# Designing a minibinder against a DUF4357 domain-containing protein

Let us begin with a methionine, a flexible, greasy side chain on a helix in an otherwise largely polar binding site. It belonged to our target, a DUF4357 domain-containing protein, and facing it was a helical minibinder of 90 residues.

Here is the target: MTIGRTISIYLPDANPQGVKICEFFDSIVKAVSIPRAKLDAGLKRSELEQPGLYFLIGEKDEVGKPKVYVGESEILTVRLSDHHKKKDFWNQAICFVSEKNNLNKAHIKYLENHACEQAKLVNKCTLENSNTPTKSSLTDQDRDFVLRFFDELKIIMATLGYPIFEQTKRSKRHTYFCKSKNANAIGEYTEEGFVVNKGSKSNMEETTSLQPSIRAFRANLLEKGIVKEEDGVYVYQEDFTFSSPSMSASVVLGRAANGWMLWKDKDGKTLDELVRQKGISNG

And here is the starting binder: SPEEHRFDGKTPEELIKELEKLFREFGEQYEEFIENMRIRLKWLREALGSKKKAFRVVFSMKEAARMFRQQVQNFLNALRYILNALEKAL

This is the structural model for those sequences.
């Protein structure tokens, strides 16, 4: 059935906020995670003197999506030094290399294109790349190799706190509704948070005492086009994942709201009753 | 901060309307909180046969109380800002 995987993390400087070397026991994929403030230490790592794929990661925006630039280089140290001088948005670099030093230019160009495509598909980050790189042509064997490499690096990315390639698993059969005044929203509770579905209607009116952070979040959804004003309500133009049921309900309703009590199934049962109070199967 | 000056420039009549809206909205939030806590008491009574289930209900009640505490603080902040603006307008 499910086979466990082991990732080891080595801290060259014994500093949890420093450079991290990440690898599997049973894979050739190795990652070097480098805080920008520790770039000098990171650039001394011999692992970076080979071809690889890298991610430059900036702060999360107002709706929780990090800025990400995807690149490849035959010599990662030279490329990172250049980005340090020329790009301001990033504070973290994560580089992926092969323990066997068997990635070539065609491999890393394919990986770069594939990573950009997957990042766009999953839509959990904002790509800083101006264009999607051209996909290189590979033999079947080389394509399979790089795709397996990518599958492994996704796991390390998520483990390091950047699950930008992780599709939300939607095996749930329960749909939840949040309805109040002009709001009429539809959503799903997932392991990554609460998803408000495209087409959901959110109140435009806000309570006088609404938290400034929620008021700002709602304004940012409008600014980014995630919602649009239509006939006196805000309408979701895409599915959007909130960090919690209460965050989603508060944003949808324009007021402080306990989403565990306000999201209800078709029979009127609350999310809290169905998910948290039902039992221990997974709390 | 932008929140401290959000009500600046309004007339006394406009500020009185803001207070009325604030009080009505908080009253609704209070009623919702109390009703949700009553529901949780019902669940707690049903869960007394299982220490683990009872603790989960109690945890949810503490969580709701923390959320309501924040709502009260937000209400008091808005009240203070409107009253300060009213002093300036008078």
């Amino acid at each position: 059935m499910t086979i466990g995987r082991t990732i080891s993390i080595y801290l060259p400087d014994a500093n949890p906020q420093g450079v991290k070397i990440c690898e599997f026991f049973d894979s050739i994929v190795k990652a070097v995670s480098i805080p920008r403030a520790k770039l000098d230490a990171g650039l001394k790592r011999s692992e970076l003197e080979q071809p690889g794929l890298y991610f430059l990661i900036g702060e999360k925006d107002e709706v929780g999506k990090p800025k990400v630039y995807v690149g490849e280089s035959e010599i990662l140290t030279v490329r990172l030094s250049d980005h340090h001088k020329k790009k301001d948005f990033w504070n973290q670099a994560i580089c992926f290399v092969s323990e066997k030093n068997n990635l070539n230019k065609a491999h890393i160009k394919y990986l770069e294109n594939h990573a950009c495509e997957q990042a766009k598909l999953v839509n959990k980050c904002t790509l800083e790349n101006s264009n999607t790189p051209t996909k290189s042509s590979l033999t079947d064997q080389d394509r399979d190799f790089v795709l397996r490499f990518f599958d492994e690096l996704k796991i390390i990315m998520a483990t390091l706190g950047y699950p930008i390639f992780e599709q939300t698993k939607r095996s749930k059969r329960h749909t939840y509704f949040c309805k109040s005044k002009n709001a009429n929203a539809i959503g799903e509770y997932t392991e990554e948070g609460f998803v408000v579905n495209k087409g959901s209607k959110s109140n435009m009116e806000e309570t006088t005492s609404l938290q400034p952070s929620i008021r700002a979040f709602r304004a940012n959804l409008l600014e980014k086009g995630i919602v649009k004003e239509e006939d006196g309500v805000y309408v979701y133009q895409e599915d959007f994942t909130f960090s919690s049921p209460s965050m989603s309900a508060s944003v949808v309703l324009g007021r402080a709201a306990n989403g565990w009590m306000l999201w209800k199934d078709k029979d009127g049962k609350t999310l809290d009753e169905l998910v948290r109070q039902k039992g221990i199967s997974n709390g | 901060s932008p929140e401290e000056h959000r009500f600046d420039g309004k007339t006394p009549e406009e500020l009185i309307k803001e207070l009325e809206k604030l009080f009505r909205e908080f009253g609704e939030q209070y009623e919702e909180f109390i009703e949700n806590m009553r529901i949780r008491l019902k669940w707690l009574r049903e869960a007394l046969g299982s220490k683990k289930k009872a603790f989960r209900v109690v945890f949810s009640m503490k969580e709701a109380a923390r959320m309501f505490r924040q709502q009260v603080q937000n209400f008091l902040n808005a009240l203070r800002y409107i009253l300060n603006a009213l002093e300036k307008a008078l």

That methionine, M261, lay against the binder's second helix. The binder's first and second helices also met the target loop around T208, while its third ran past the target's R276, N258, A256 and S209. Each step made a substitution in the running best, which at first was the starting design. All the structures and binding effects here were computed, and it would take experiments to confirm them.

1. We started with R56S on the binder's third helix, where the arginine only grazed the target's R276, Q277 and I280. The variant was predicted to bind far worse. It had no reliable pose, and such faint original contacts did not explain so large a loss.

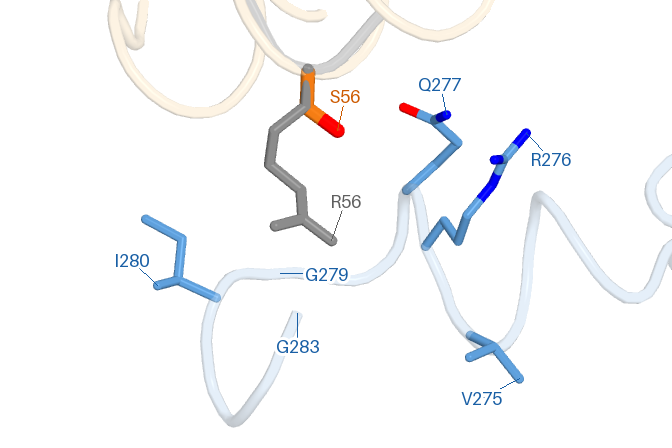
R56S on the earlier design's pose, with the old side chain gray, the new one orange, and target residues including R276, Q277 and I280 blue. Dashes in these pictures mark polar contacts in a single prediction; the text counts only contacts that most of the models share.

2. On the same helix, M67G removed a side chain that rested against the target's N258. This was predicted to impair binding severely. The binder could not be placed with confidence; glycine probably left a gap at the interface, and it may also have loosened the helix.

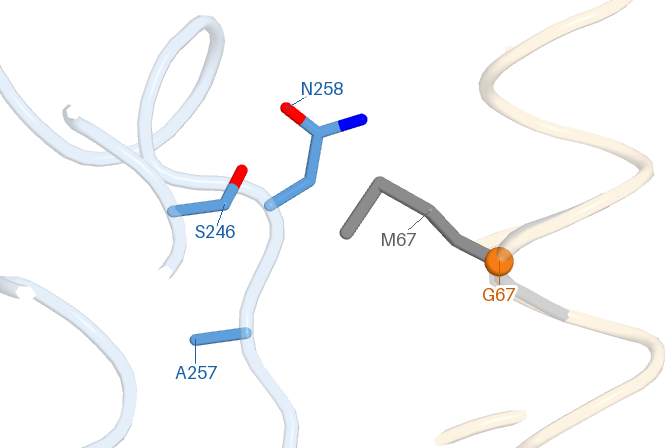
M67G on the earlier design's pose, beside target residues S246, A257 and N258.

3. R6E reversed a charge on the first helix. The arginine had hydrogen-bonded to the backbone of the target's T208 and leaned on its R215, although both arginines were positive. Predicted binding became far worse, and no convincing complex emerged. Glutamate might seem a natural partner for R215, but it cannot donate a hydrogen bond to a backbone carbonyl, which may have mattered more.

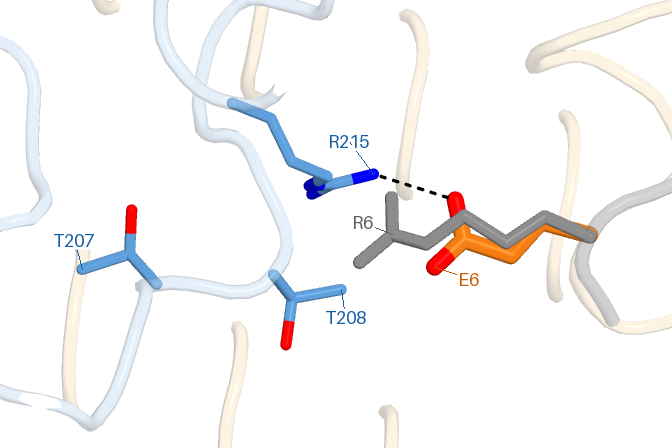
R6E with target residues T207, T208 and R215.

4. On the second helix, E25I replaced a glutamate that lay against the target's T207, near the like charge of E205, and hydrogen-bonded to both the backbone and side chain of T208. The design was predicted to bind worse. Isoleucine touched the target's E205, T207 and R255. The binder's R24 gained a salt bridge to E205 and its Q29 reached R255 and A256, while its W43 slipped off M261. Apparently the gains did not repay that loss and the missing bonds to T208.

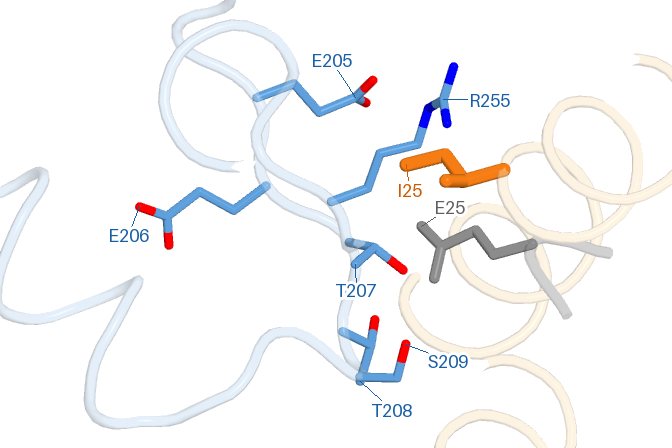
E25I among target residues E205, T207, T208 and R255.

5. Next, W43F shrank an aromatic side chain on the second helix that spread across the target's M261, D272, E273 and Q277. The prediction was for far worse binding, with no dependable pose to inspect. A single ring was probably too small to reach from the methionine to the neighbouring target helix.

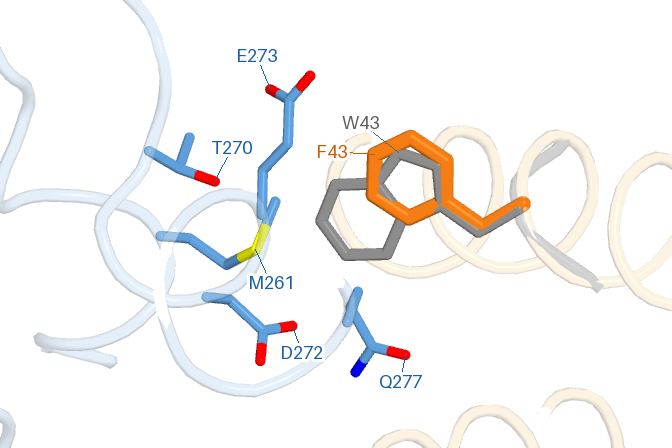
W43F on the earlier design's pose, with target residues M261, D272, E273 and Q277.

6. L22I changed only the shape of a second-helix side chain that nestled against the target's T208. It was predicted to impair binding greatly, and the binder's placement became uncertain. Isoleucine branches closer to the backbone, so it may have fitted less well against the threonine or within the binder itself.

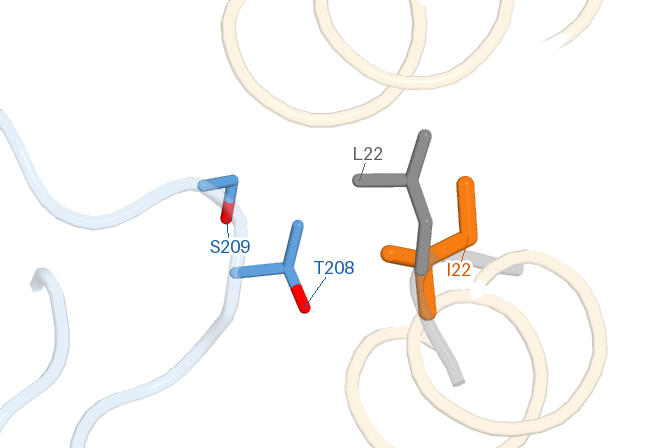
L22I beside target residues T208 and S209.

7. With R6I we returned to the binder arginine that met the target's T208 backbone and R215. This variant was predicted to bind worse. Isoleucine made no lasting contact with the target. Farther away, the binder's K53 and R56 picked up I280 and Q277, respectively, but its I39 and W43 lost M261. A short hydrocarbon presumably lacked both the reach and the hydrogen bond to hold the loop.

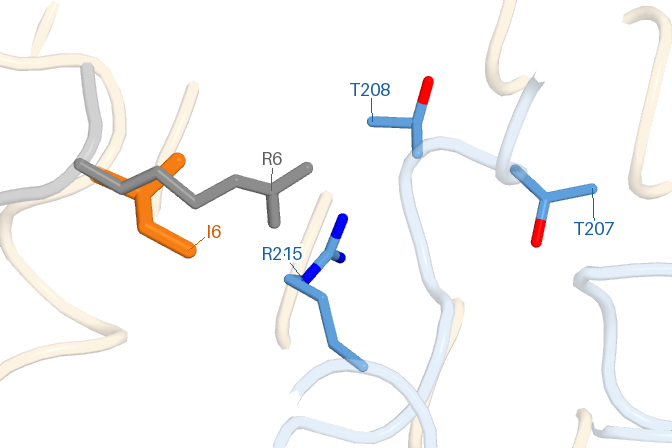
R6I facing target residues T207, T208 and R215.

8. Q71W put a tryptophan on the third helix, where glutamine had touched the target's A256. Binding was predicted to be much worse. There was no trustworthy structure, but a plausible reading was that the rigid ring found too little room against this loop.

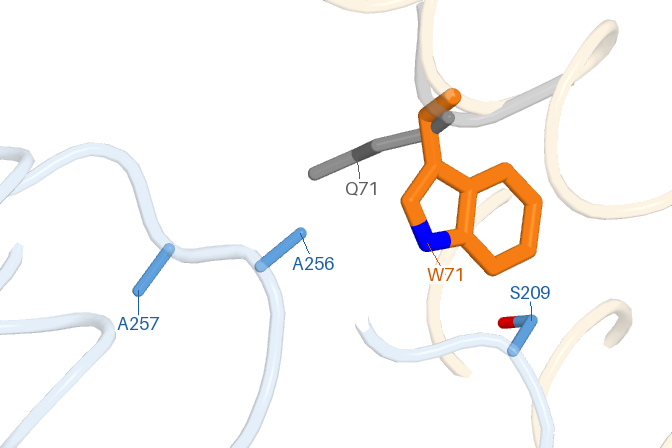
Q71W on the earlier design's pose, near target residues S209, A256 and A257.

9. R6W offered an aromatic ring in place of the arginine beside the target's T208 and R215. The substitution was predicted to impair binding sharply, leaving no well-defined complex. Acidic, aliphatic and aromatic replacements had now all fallen short, which suggested a need for arginine's long, flexible reach to the T208 backbone.

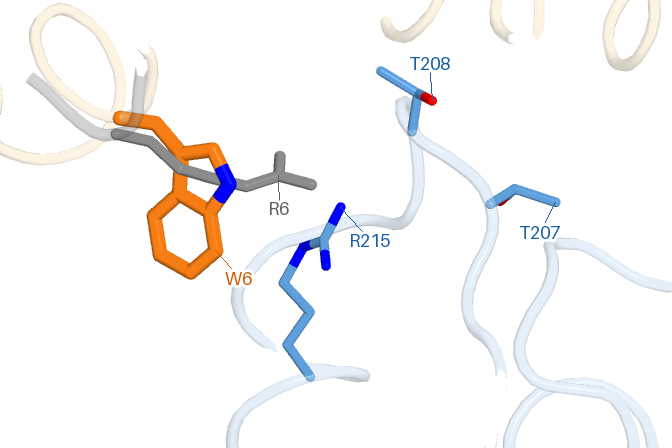
R6W alongside target residues T207, T208 and R215.

10. A78L enlarged a third-helix alanine that sat against the target's S209. The result was predicted to bind far worse, and its pose was unresolved. The helix probably approached the loop too closely here to admit a leucine. The starting design was still the running best.

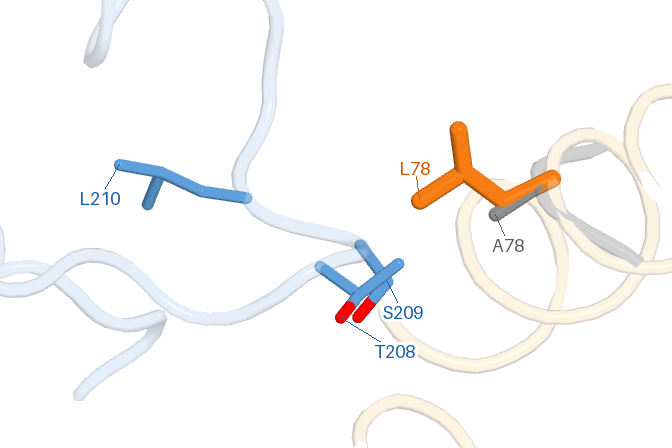
A78L on the earlier design's pose, with target residues T208, S209 and L210.

11. E18I exchanged a charged side chain for a hydrophobic one on the second helix, where glutamate just brushed the target's T208. This design was predicted to bind far better, and it became the running best. Isoleucine also hardly reached T208, so direct contacts did not explain the gain. Perhaps removing a charge at the rim made the loop easier to bury, or perhaps the binder's own packing improved.

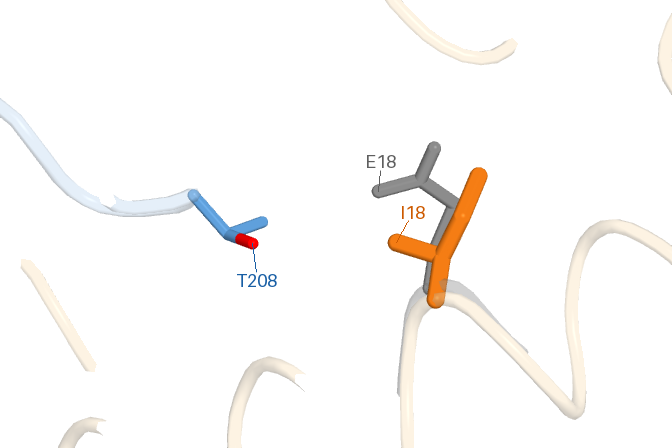
E18I near target residue T208.

12. With E18I carried forward, we came to R40Y on the second helix. The arginine had lain on the target's M261 and formed a salt bridge with D272, close to the positive R276. The substitution was predicted to improve binding, making E18I+R40Y the running best. Tyrosine kept the M261 contact and hydrogen-bonded to D272, and the binder's S60 gained hydrogen bonds to the target's D272, R276 and Q277. The ring likely suited the methionine, while the neutral hydroxyl served the aspartate without repelling R276.

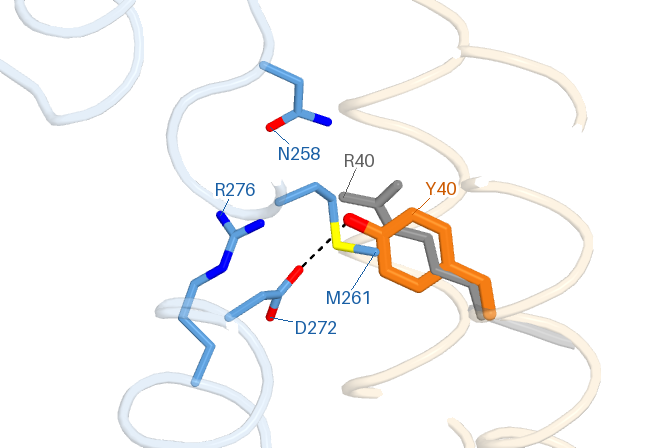
R40Y among target residues N258, M261, D272 and R276.

13. E32R reversed the charge of a second-helix glutamate that formed a salt bridge with the target's R255. Predicted binding was about the same, and the substitution was not kept. The new arginine lay against R255 despite their like charges, and the binder's R56 lost a hydrogen bond it had by then acquired to the target's Q277 backbone. The salt bridge may have been worth little, or the new packing may have offset its loss.

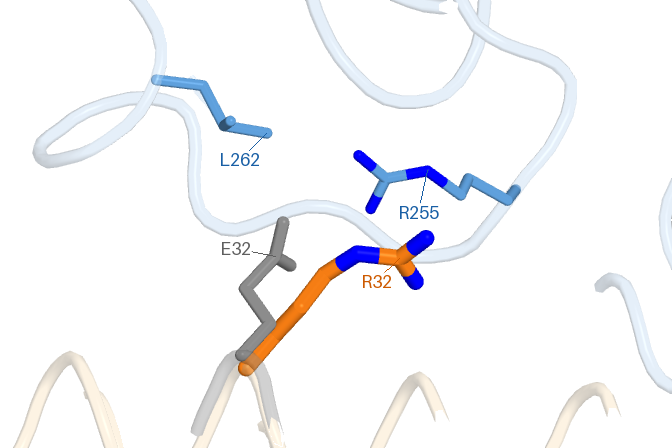
E32R with target residues R255 and L262.

14. E25L revisited the binder glutamate that touched the target's T207 and hydrogen-bonded to T208. The variant was predicted to bind far worse than the running best. Leucine retained only the T207 contact. The binder's K21 gained a salt bridge to the target's E205, while its R24 came near the target's similarly charged K181. Both hydrophobic replacements had given up the bonds to T208, the likeliest common cause of their decline.

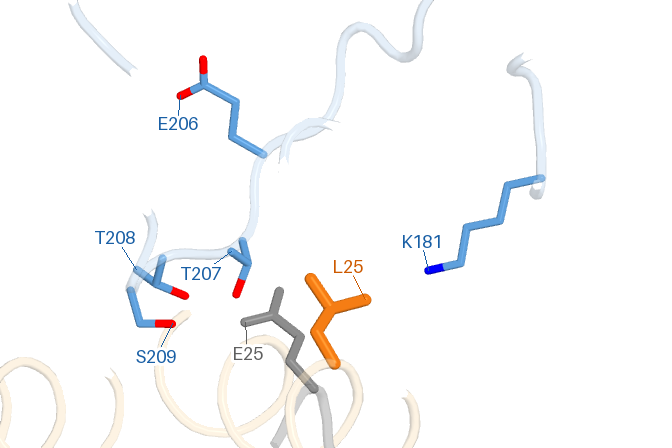
E25L with target residues K181, T207 and T208.

15. N36D turned a second-helix amide, which rested on the target's M261, into an acid. It was predicted to leave binding essentially unchanged, so the running best stood. Aspartate touched M261 as well, suggesting that this contact did not depend on the amide.

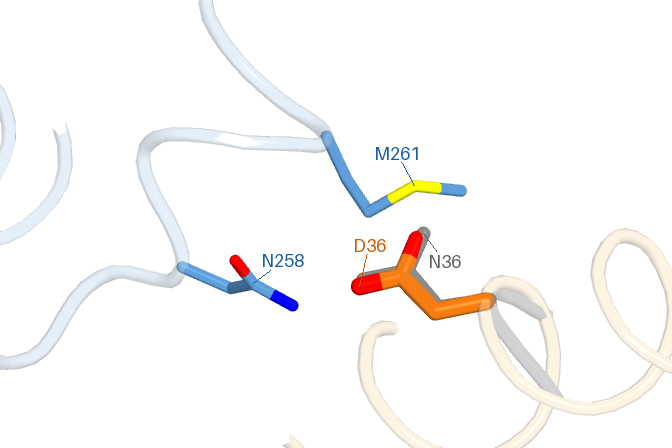
N36D beside target residues N258 and M261.

16. N36Q lengthened that same binder side chain next to the target's M261. The design was predicted to bind about equally well and was not carried forward. Glutamine stayed on M261, the binder's E32 gained contact with the target's L262, and its Y40 hydrogen-bonded to the target's N258. The added contacts brought no clear benefit, and the position seemed tolerant of modest polar changes.

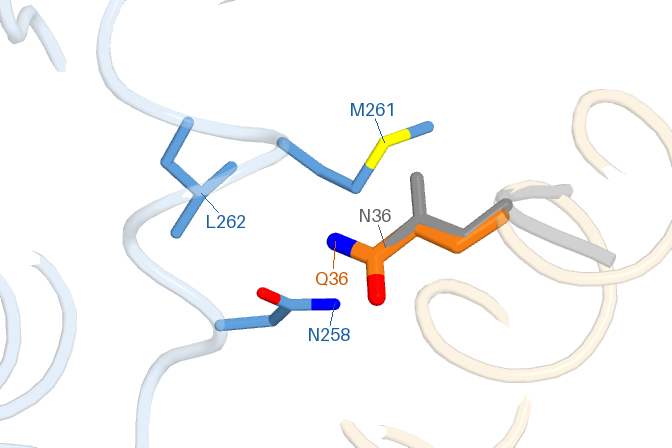
N36Q with target residues N258, M261 and L262.

17. E46Q neutralized a second-helix glutamate that only skimmed the target's I280 and S281. The prediction showed little change in binding, and the running best stayed as it was. Glutamine settled against I280, while the binder's R56 lost its side-chain hydrogen bond to the target's Q277 backbone. Those effects may have cancelled, or both may have been minor.

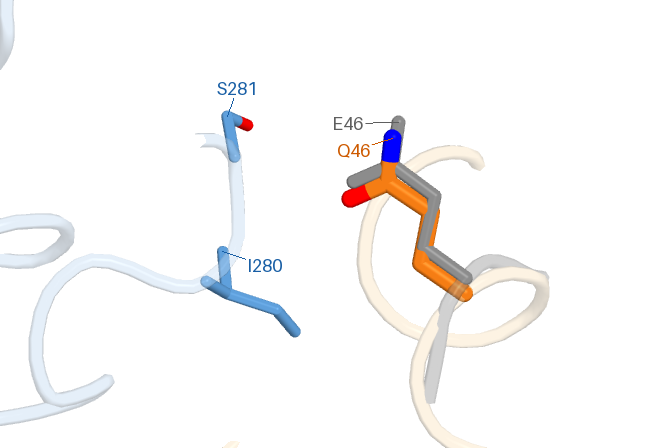
E46Q near target residues I280 and S281.

The best design overall was therefore E18I+R40Y, which had a confidently modelled interface and was predicted to bind far better than the start.

Here is its sequence: SPEEHRFDGKTPEELIKILEKLFREFGEQYEEFIENMRIYLKWLREALGSKKKAFRVVFSMKEAARMFRQQVQNFLNALRYILNALEKAL

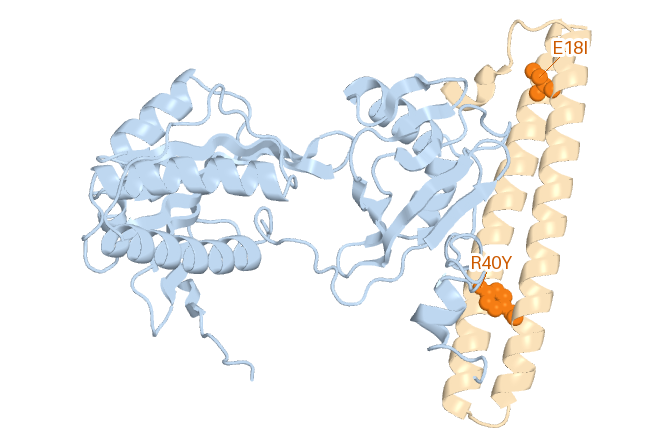
The whole final complex, with the target pale blue, the binder pale orange, and the side chains of E18I+R40Y as orange spheres.

So what did this target want from a binder? At the target's T208 loop, the predictions favored hydrogen bonds from an arginine at binder position 6 and a glutamate at 25, with leucine at 22 and a small alanine at 78 fitted closely around them. At the rim, position 18 did far better as isoleucine than as glutamate, for reasons the contacts left open.

Around the target's M261 and the helix bearing D272, the predictions favored aromatic side chains on the binder: a broad tryptophan at 43 and a tyrosine at 40 that could both pack and hydrogen-bond. On the binder's third helix they favored keeping R56, M67 and Q71, and the final model also used S60 for hydrogen bonds, although that position was never varied. Binder positions 32, 36 and 46 tolerated the substitutions tried.

What the predictions argued against was trading away the hydrogen bonds to T208, trimming the binder's side chains at 43, 56 or 67, adding bulk at 71 or 78, and assuming that a swap as mild as L22I would be harmless.